Interviewer: The target is excisionase, with this sequence: MTKIEMVSRYADLARQRSELFLQSGSGWNADIERREKAILGEMAALEAAIKLPVQEEQAIPEMLTIRKAAERTGLSYDCIRKLCLQKKITFVMVGTKYLVNFGKLVDFLNGQGANA

The starting nanobody, numbered sequentially along its chain, is: QVQLQESGGGSVQAGGSLTLSCAASGYTENIYLIGWFRQAPGKENEGVAAIDIDGGYTTYADSVKGRFTISRDNAKDTVYLRMNSLKPEDTAIYYCASLTYYPSTGRSKIYWGQGTQVTVSS

The two are predicted to dock like this:
Amino acid sequence: MTKIEMVSRYADLARQRSELFLQSGSGWNADIERREKAILGEMAALEAAIKLPVQEEQAIPEMLTIRKAAERTGLSYDCIRKLCLQKKITFVMVGTKYLVNFGKLVDFLNGQGANA
Amino acid sequence: QVQLQESGGGSVQAGGSLTLSCAASGYTENIYLIGWFRQAPGKENEGVAAIDIDGGYTTYADSVKGRFTISRDNAKDTVYLRMNSLKPEDTAIYYCASLTYYPSTGRSKIYWGQGTQVTVSS
């Protein structure tokens, strides 16, 4: 169930408990109490599920020149430039310079599974 | 314990308007529903309108839809019933009621006010 679907279900249950409350004008009996308790229980579960944190957020990527990326990884300038030209890592051109997505470079190096 | 105090009742001609107030006091932090009920002479108590405190949702009996509006003052524990286009059939004692959830017992308890008379003359 998506968070949008959970919010919609929560609202529908809130409506149902209001309707049940208005029915209680003739007396709060065991059947009404049982039904109300069930509604409150489901609403509490949905509220908890809706509040779970989002695990991944988009971060602004760290973009480095090839020279800076080389300094940080210990790879040669030419190695990183070749990876860009072969489209094995993410980069953009700004004027005549390559700006390398450093997180993707690190992912590439780790994801090579060089020793796995 | 919750105490509920109604006010704003009185006599009015058919077609007129009244606004009822319900002020809650005491243990108010776990109130999740407040509503209005009414009892006309010789009739059973009937639900009129309710407001869900958490989401602000409102619910009305069919007989009052479009004429009555329930609302809440967010800064106060006070709920209002604005009654427009009143009819002689709306003549009744109006009661405020609330539901409070008690985490220690896992149960809800209903609390009632003392009632306020509304009389609508032809």

Designer: All structures and effects on binding here are computed from predictions of the complex, not measured.

Interviewer: What does Ile110Val in the nanobody's CDR3 do?

Designer: It comes out about level in the prediction. The shorter valine keeps isoleucine's contact with target Phe21 and adds Trp28, but binder Ala50 and Ala97 lose Phe21. Gains and losses may cancel, and the starting design stays.

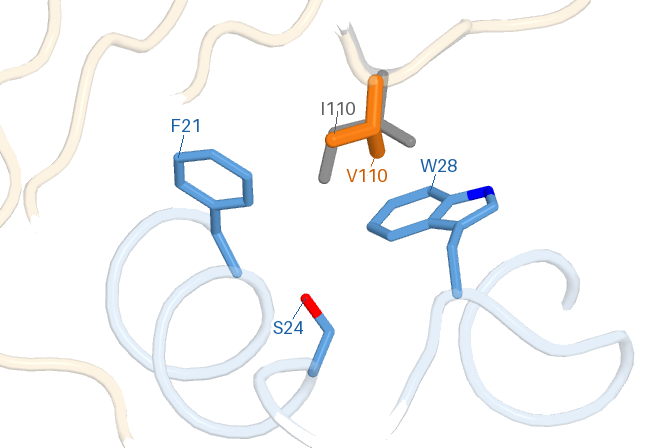
Ile110Val beside target Phe21 and Trp28, with the old side chain gray, the new one orange and the target's residues blue. These views use one predicted model apiece and draw its polar contacts as dashes; the text follows the consensus of the predictions, so the two can differ.

Interviewer: How about Tyr32Trp in CDR1 with Ser108Thr in CDR3?

Designer: Predicted affinity falls sharply. Tyr32 lay against target Arg17 and Leu40, and both original residues hydrogen-bonded to Glu36. The variant has no reliable modelled placement. Tryptophan may be too bulky, though this pair cannot establish that.

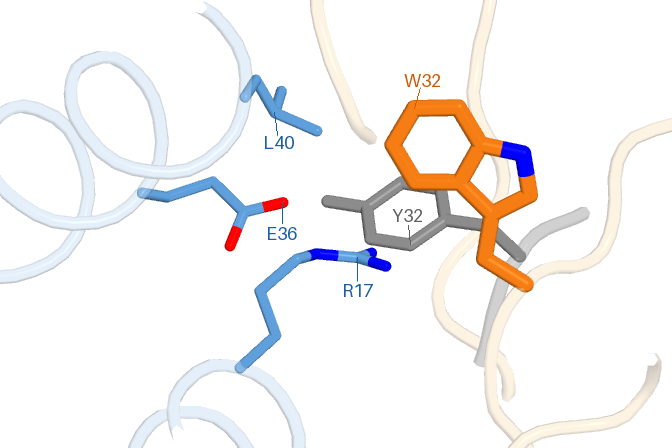
Tyr32Trp with target Arg17, Glu36 and Leu40.

Interviewer: And Leu99Met/Tyr101Ile, both in CDR3?

Designer: That comes out behind in the prediction. Methionine retains leucine's contacts with target Phe21 and Trp28, but isoleucine only grazes Leu40, where the tyrosine rested. Losing the ring's reach could be the cost.

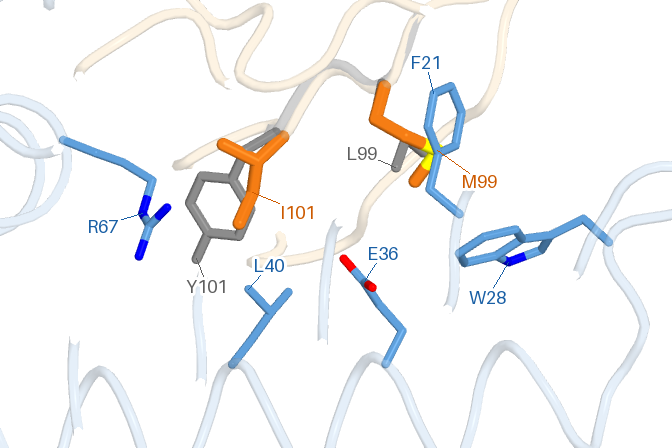
Leu99Met/Tyr101Ile near target Phe21, Trp28 and Leu40, with the old binder laid onto the new pose.

Interviewer: What follows from Tyr57Phe/Ser98Tyr, in CDR2 and CDR3?

Designer: Predicted affinity falls. Phe57 keeps target Ala14, loses Ala11 and gains a backbone hydrogen bond to Thr96. Ser98 brushed target Phe21, whereas Tyr98 finds no lasting partner. Binder Asp52 also loses its salt bridge to target Arg17, suggesting a less favorable seating.

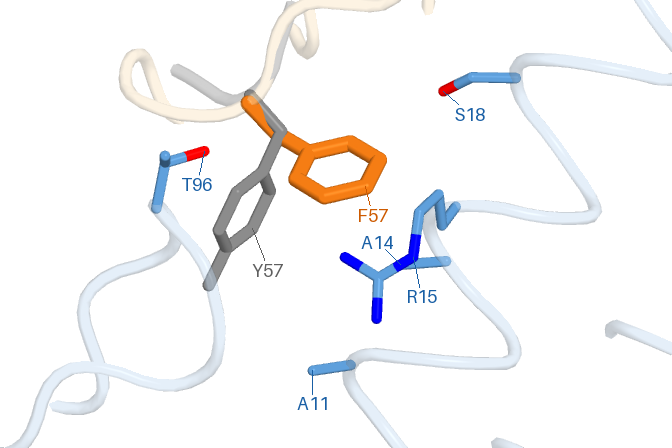
Tyr57Phe with target Ala11, Ala14 and Thr96, the old binder laid onto the new pose.

Interviewer: What about reversing a CDR3 charge with Arg107Asp?

Designer: The prediction puts it behind. Arginine formed a salt bridge with target Glu33. Aspartate pairs with Lys37 instead, but sits close to Glu33's like charge, and binder Ser108 loses its hydrogen bond to target Glu36. A positive charge seems better suited here.

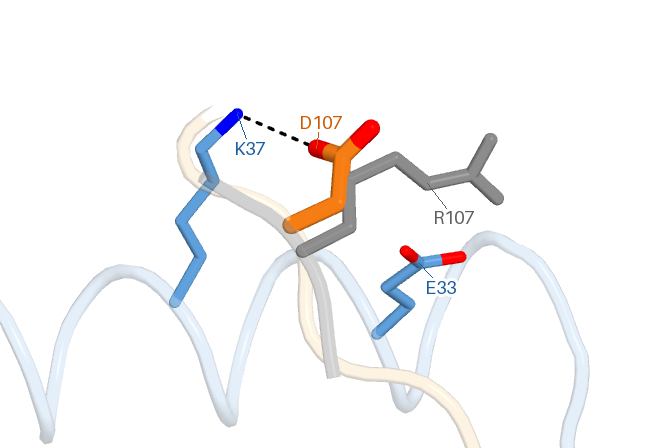
Arg107Asp with target Glu33 and Lys37.

Interviewer: How does Tyr32Trp/Gly35Leu/Ser108Val/Ile110Val fare, across CDR1 and CDR3?

Designer: It lands far behind in the prediction, with no dependable binding arrangement. Trp32 appears again, valine cannot reproduce Ser108's side-chain hydrogen bond to target Glu36, and leucine adds bulk where Gly35 skimmed target Phe21. Any of these could contribute.

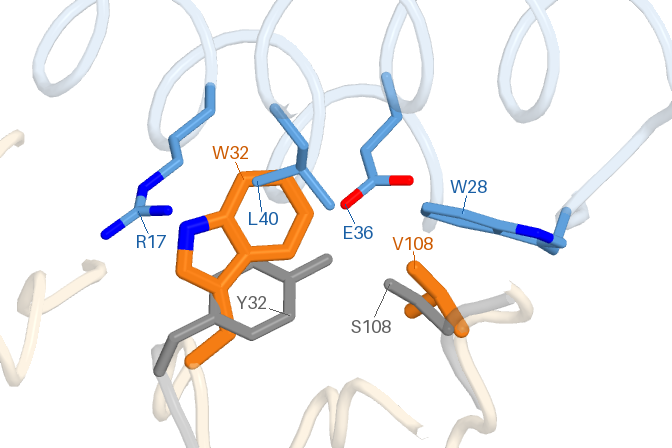
Tyr32Trp and Ser108Val near target Arg17, Glu36 and Leu40, with the variant laid onto the earlier pose.

Interviewer: And Thr59Met in CDR2 with Ser98Leu in CDR3?

Designer: Predicted affinity drops. Methionine extends threonine's contact with target Leu22 to Ser18 and Glu19, while Leu98 gives up serine's light touch on Phe21. Both larger residues at binder position 98 have accompanied losses, so it may need to stay small, but neither appears alone.

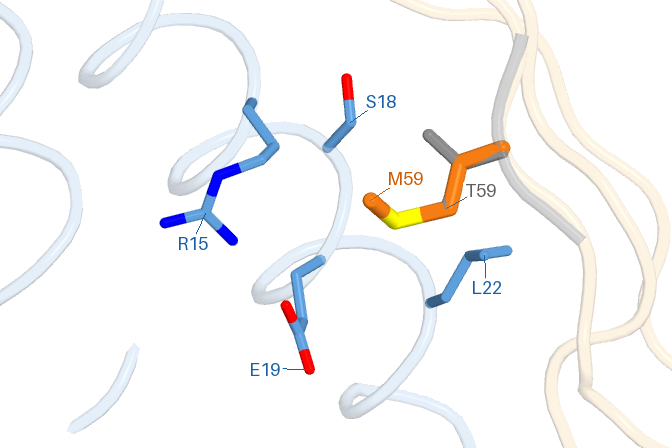
Thr59Met with target Ser18, Glu19 and Leu22, the old binder laid onto the new pose.

Interviewer: What happens with Tyr32Ser in CDR1?

Designer: Predicted affinity rises, making this the best design so far. Serine trades tyrosine's packing and its bond to target Glu36 for a hydrogen bond to Arg17. Binder Thr59 gains target Ser18, although Asp52 loses its salt bridge. I infer that a small polar residue suits the space beside Arg17 better than a ring.

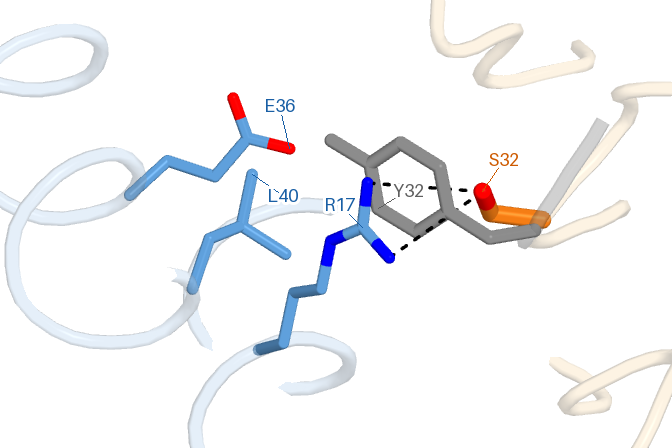
Tyr32Ser with target Arg17, Glu36 and Leu40.

Interviewer: On that background, what about Leu33Ile/Ile110Val, in CDR1 and CDR3?

Designer: The pair comes out ahead in the prediction and is carried forward. Ile33 still meets target Arg17, Ser18 and Phe21, and Val110 still meets Phe21 and Trp28. Elsewhere, binder Tyr57 gains target Arg15, and binder Thr59 swaps target Ser18 for Glu19. The reshaped hydrophobic side chains may settle better, but the contacts don't show which matters.

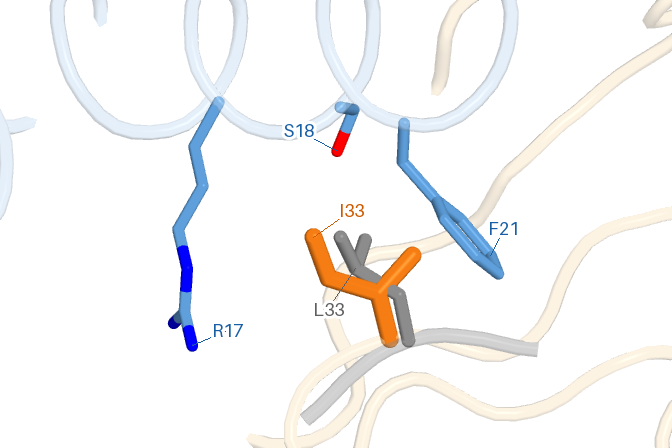
Leu33Ile with target Arg17, Ser18 and Phe21.

Interviewer: Does Gly35Ala in CDR1 change anything?

Designer: Predicted affinity is essentially unchanged. The added methyl turns a glancing contact with target Phe21 into real packing, so there seems to be room for it, without a clear benefit. Glycine stays.

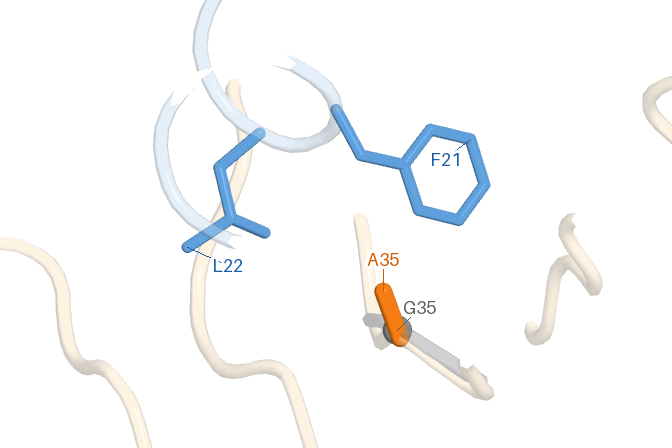
Gly35Ala with target Phe21 and Leu22.

Interviewer: How about Gly55Thr/Tyr57Ile/Thr100Asn/Ser108Thr, across CDR2 and CDR3?

Designer: Predicted affinity rises, and all four enter the best design so far. Thr108 keeps serine's hydrogen bond to target Glu36, adds a backbone bond to Glu33, and nestles against both and Trp28. Ile57 retains target Ala11 and Arg15 but loses Ala14, which Thr55 now brushes along with Tyr10. Position 100 makes no consistent contact either way.

Threonine's combination of hydroxyl and methyl is a plausible contributor, though the credit is shared. Its presence here also points suspicion at Trp32 in the second round.

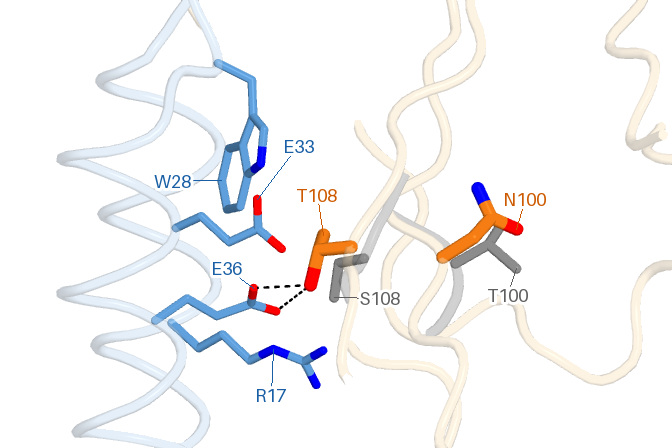
Ser108Thr and Thr100Asn with target Arg17, Trp28, Glu33 and Glu36.

Interviewer: What does Tyr101Glu/Gly106Leu do in CDR3?

Designer: It falls behind in the prediction. Glutamate keeps the contact with target Leu40 and forms salt bridges with Arg17 and Lys37, but approaches the negative Glu36. Leu106, like glycine, only skims target Glu33 and Lys37. Binder Thr108 loses its backbone bond to target Glu33 and its packing against Glu36. Repulsion and a disturbed loop may outweigh the new pairings.

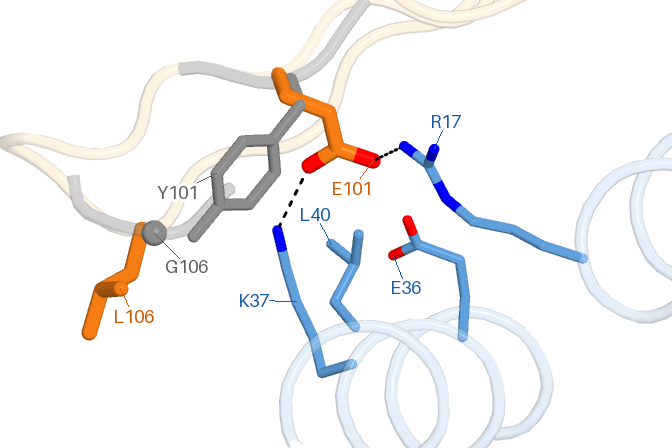
Tyr101Glu/Gly106Leu with target Arg17, Glu36, Lys37 and Leu40.

Interviewer: And Gly35Leu/Ile57Phe, in CDR1 and CDR2?

Designer: Predicted affinity falls steeply, and the complex cannot be placed with confidence. Gly35 lay just beside target Phe21, and Ile57 against Ala11 and Arg15. Leu35 has now appeared in both this and an earlier collapse, so I suspect crowding where alanine still fits, without clearing Phe57.

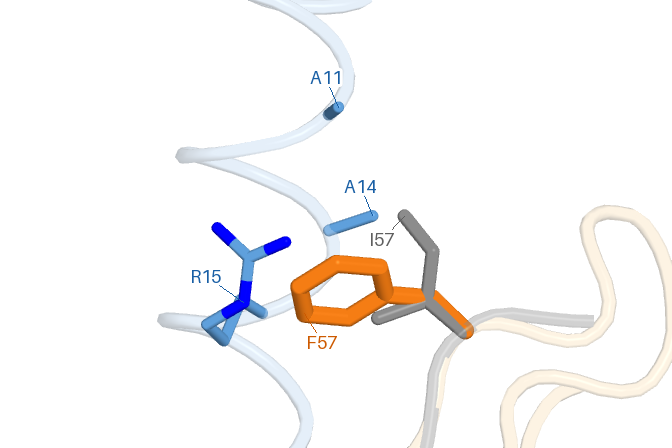
Ile57Phe near target Ala11, Ala14 and Arg15, with the variant laid onto the earlier pose.

Interviewer: What about Thr55Gly/Ile57Leu/Asn100Thr/Lys109Ile, across CDR2 and CDR3?

Designer: This set trails in the prediction. Glycine drops threonine's faint contacts with target Tyr10 and Ala14, while Leu57 keeps Arg15 but exchanges Ala11 for Ala14. Binder positions 100 and 109 have no regular target partner before or after. Poorer coverage of this helix is one possible explanation.

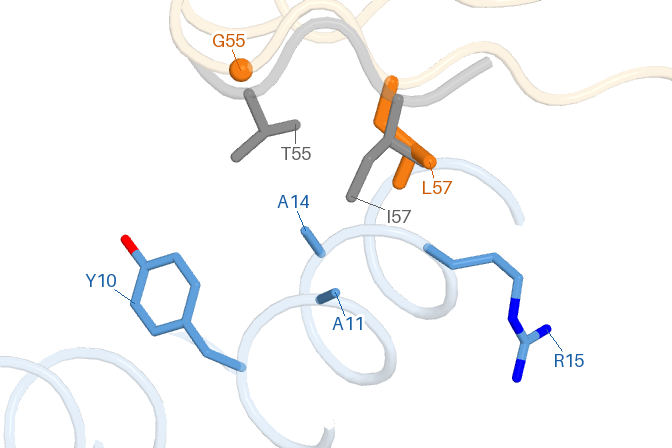
Ile57Leu and Thr55Gly with target Tyr10, Ala11, Ala14 and Arg15.

Interviewer: How does Leu99Ile in CDR3 fare alone?

Designer: Predicted affinity falls. Isoleucine meets target Phe21 and Trp28 just as leucine did, but binder Val110 loses Phe21. Branching closer to the backbone probably alters how the neighbors fit around those rings, so hydrophobicity alone seems insufficient.

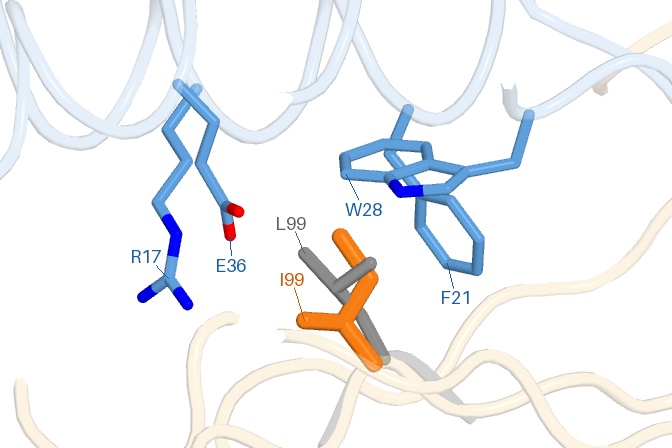
Leu99Ile with target Phe21 and Trp28.

Interviewer: And Thr28Ile/Glu29Asp/Ser32Arg/Asp54Gly, in CDR1 and CDR2?

Designer: They come out behind in the prediction. Ser32's hydrogen bond to target Arg17 gives way to a marginal contact from a long, similarly charged arginine. That is the likeliest cost, since the other positions have no persistent target contact before or after, though indirect effects are possible.

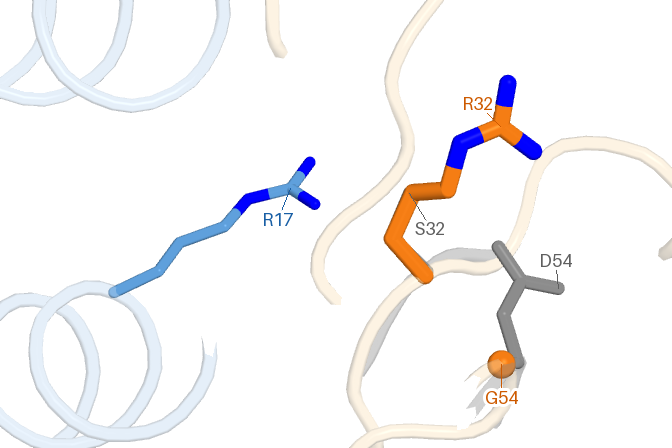
Ser32Arg and Asp54Gly with target Arg17.

Interviewer: What comes of Thr55Met/Thr59Arg/Leu99Thr/Tyr101Glu, across CDR2 and CDR3?

Designer: Predicted affinity falls a long way. Met55 lies against target Tyr10 and Ala11, and Arg59 gains a salt bridge to Glu19 but loses Leu22. Glu101 pairs with target Arg17 while again approaching Glu36. Thr99 still meets target Phe21 and Trp28, yet binder Val110 loses Phe21 and binder Ile33 loses Ser18. The new contacts apparently cannot offset looser central packing and repulsion.

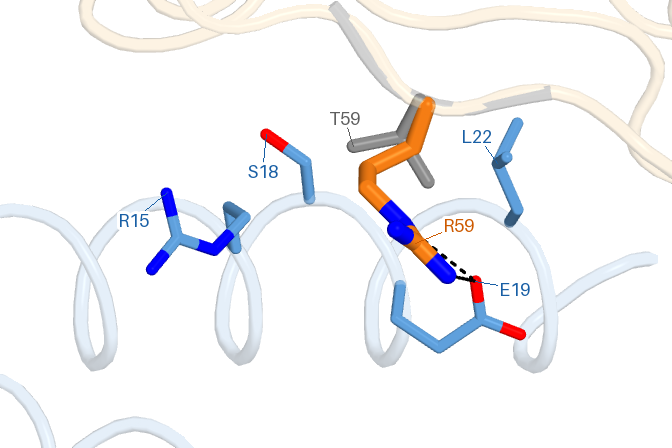
Thr59Arg with target Arg15, Ser18, Glu19 and Leu22, the old binder laid onto the new pose.

Interviewer: What about Ala97Phe, at the base of CDR3?

Designer: It comes out far behind in the prediction, with no trustworthy placement on the target. Alanine only just reached target Phe21, and a whole ring probably overfills the space next to it.

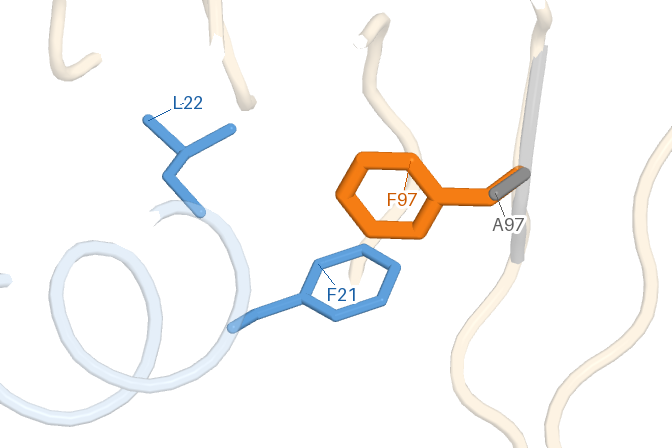
Ala97Phe near target Phe21 and Leu22, with the variant laid onto the earlier pose.

Interviewer: Which design is best overall?

Designer: The one carrying Tyr32Ser/Leu33Ile/Gly55Thr/Tyr57Ile/Thr100Asn/Ser108Thr/Ile110Val. It comes out far ahead of the start in the prediction, with a confidently modelled interface.

Its sequence is: QVQLQESGGGSVQAGGSLTLSCAASGYTENISIIGWFRQAPGKENEGVAAIDIDTGITTYADSVKGRFTISRDNAKDTVYLRMNSLKPEDTAIYYCASLNYYPSTGRTKVYWGQGTQVTVSS

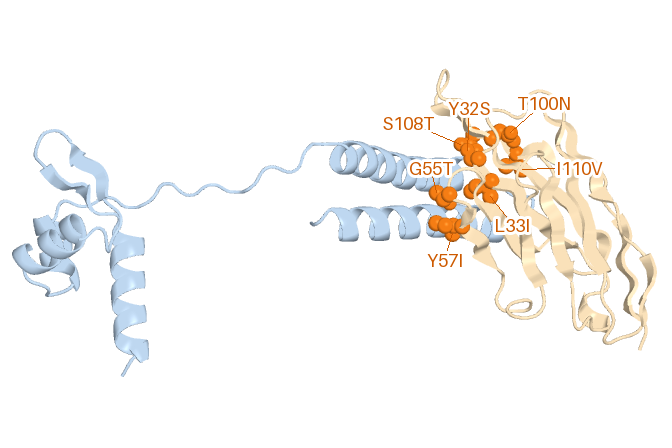
The whole final complex, with the target pale blue, the binder pale orange and the side chains that differ from the start as orange spheres.

Interviewer: So what does this target want from a binder?

Designer: The predictions favor a closely fitted hydrophobic surface around target Phe21, Leu22 and Trp28, supplied by binder Ile33, Phe37, Ala50, Leu99 and Val110. Shape matters, with leucine preferred to isoleucine at 99. The framework helps too: binder Gly47 bonds backbone to backbone with target Leu22, while Asn45 and Trp112 cover the target's Gly25 and Ser26.

Around that center, they favor a small hydrogen-bonding residue at binder position 32 for target Arg17, a positive charge at 107 for Glu33, and tyrosine at 101 against Leu40. Binder Thr108, bonding to target Glu33 and Glu36, and Ile57 and Thr59, lying along the helix from Ala11 to Leu22, also belong to the best design, though their individual contributions remain unresolved.

They disfavor bulk at binder position 97 and probably at 32, 35 and 98, along with acidic side chains near target Glu33 or Glu36. Extra salt bridges bring no predicted gain in the variants that pay for them with nearby like charges or disturbed packing.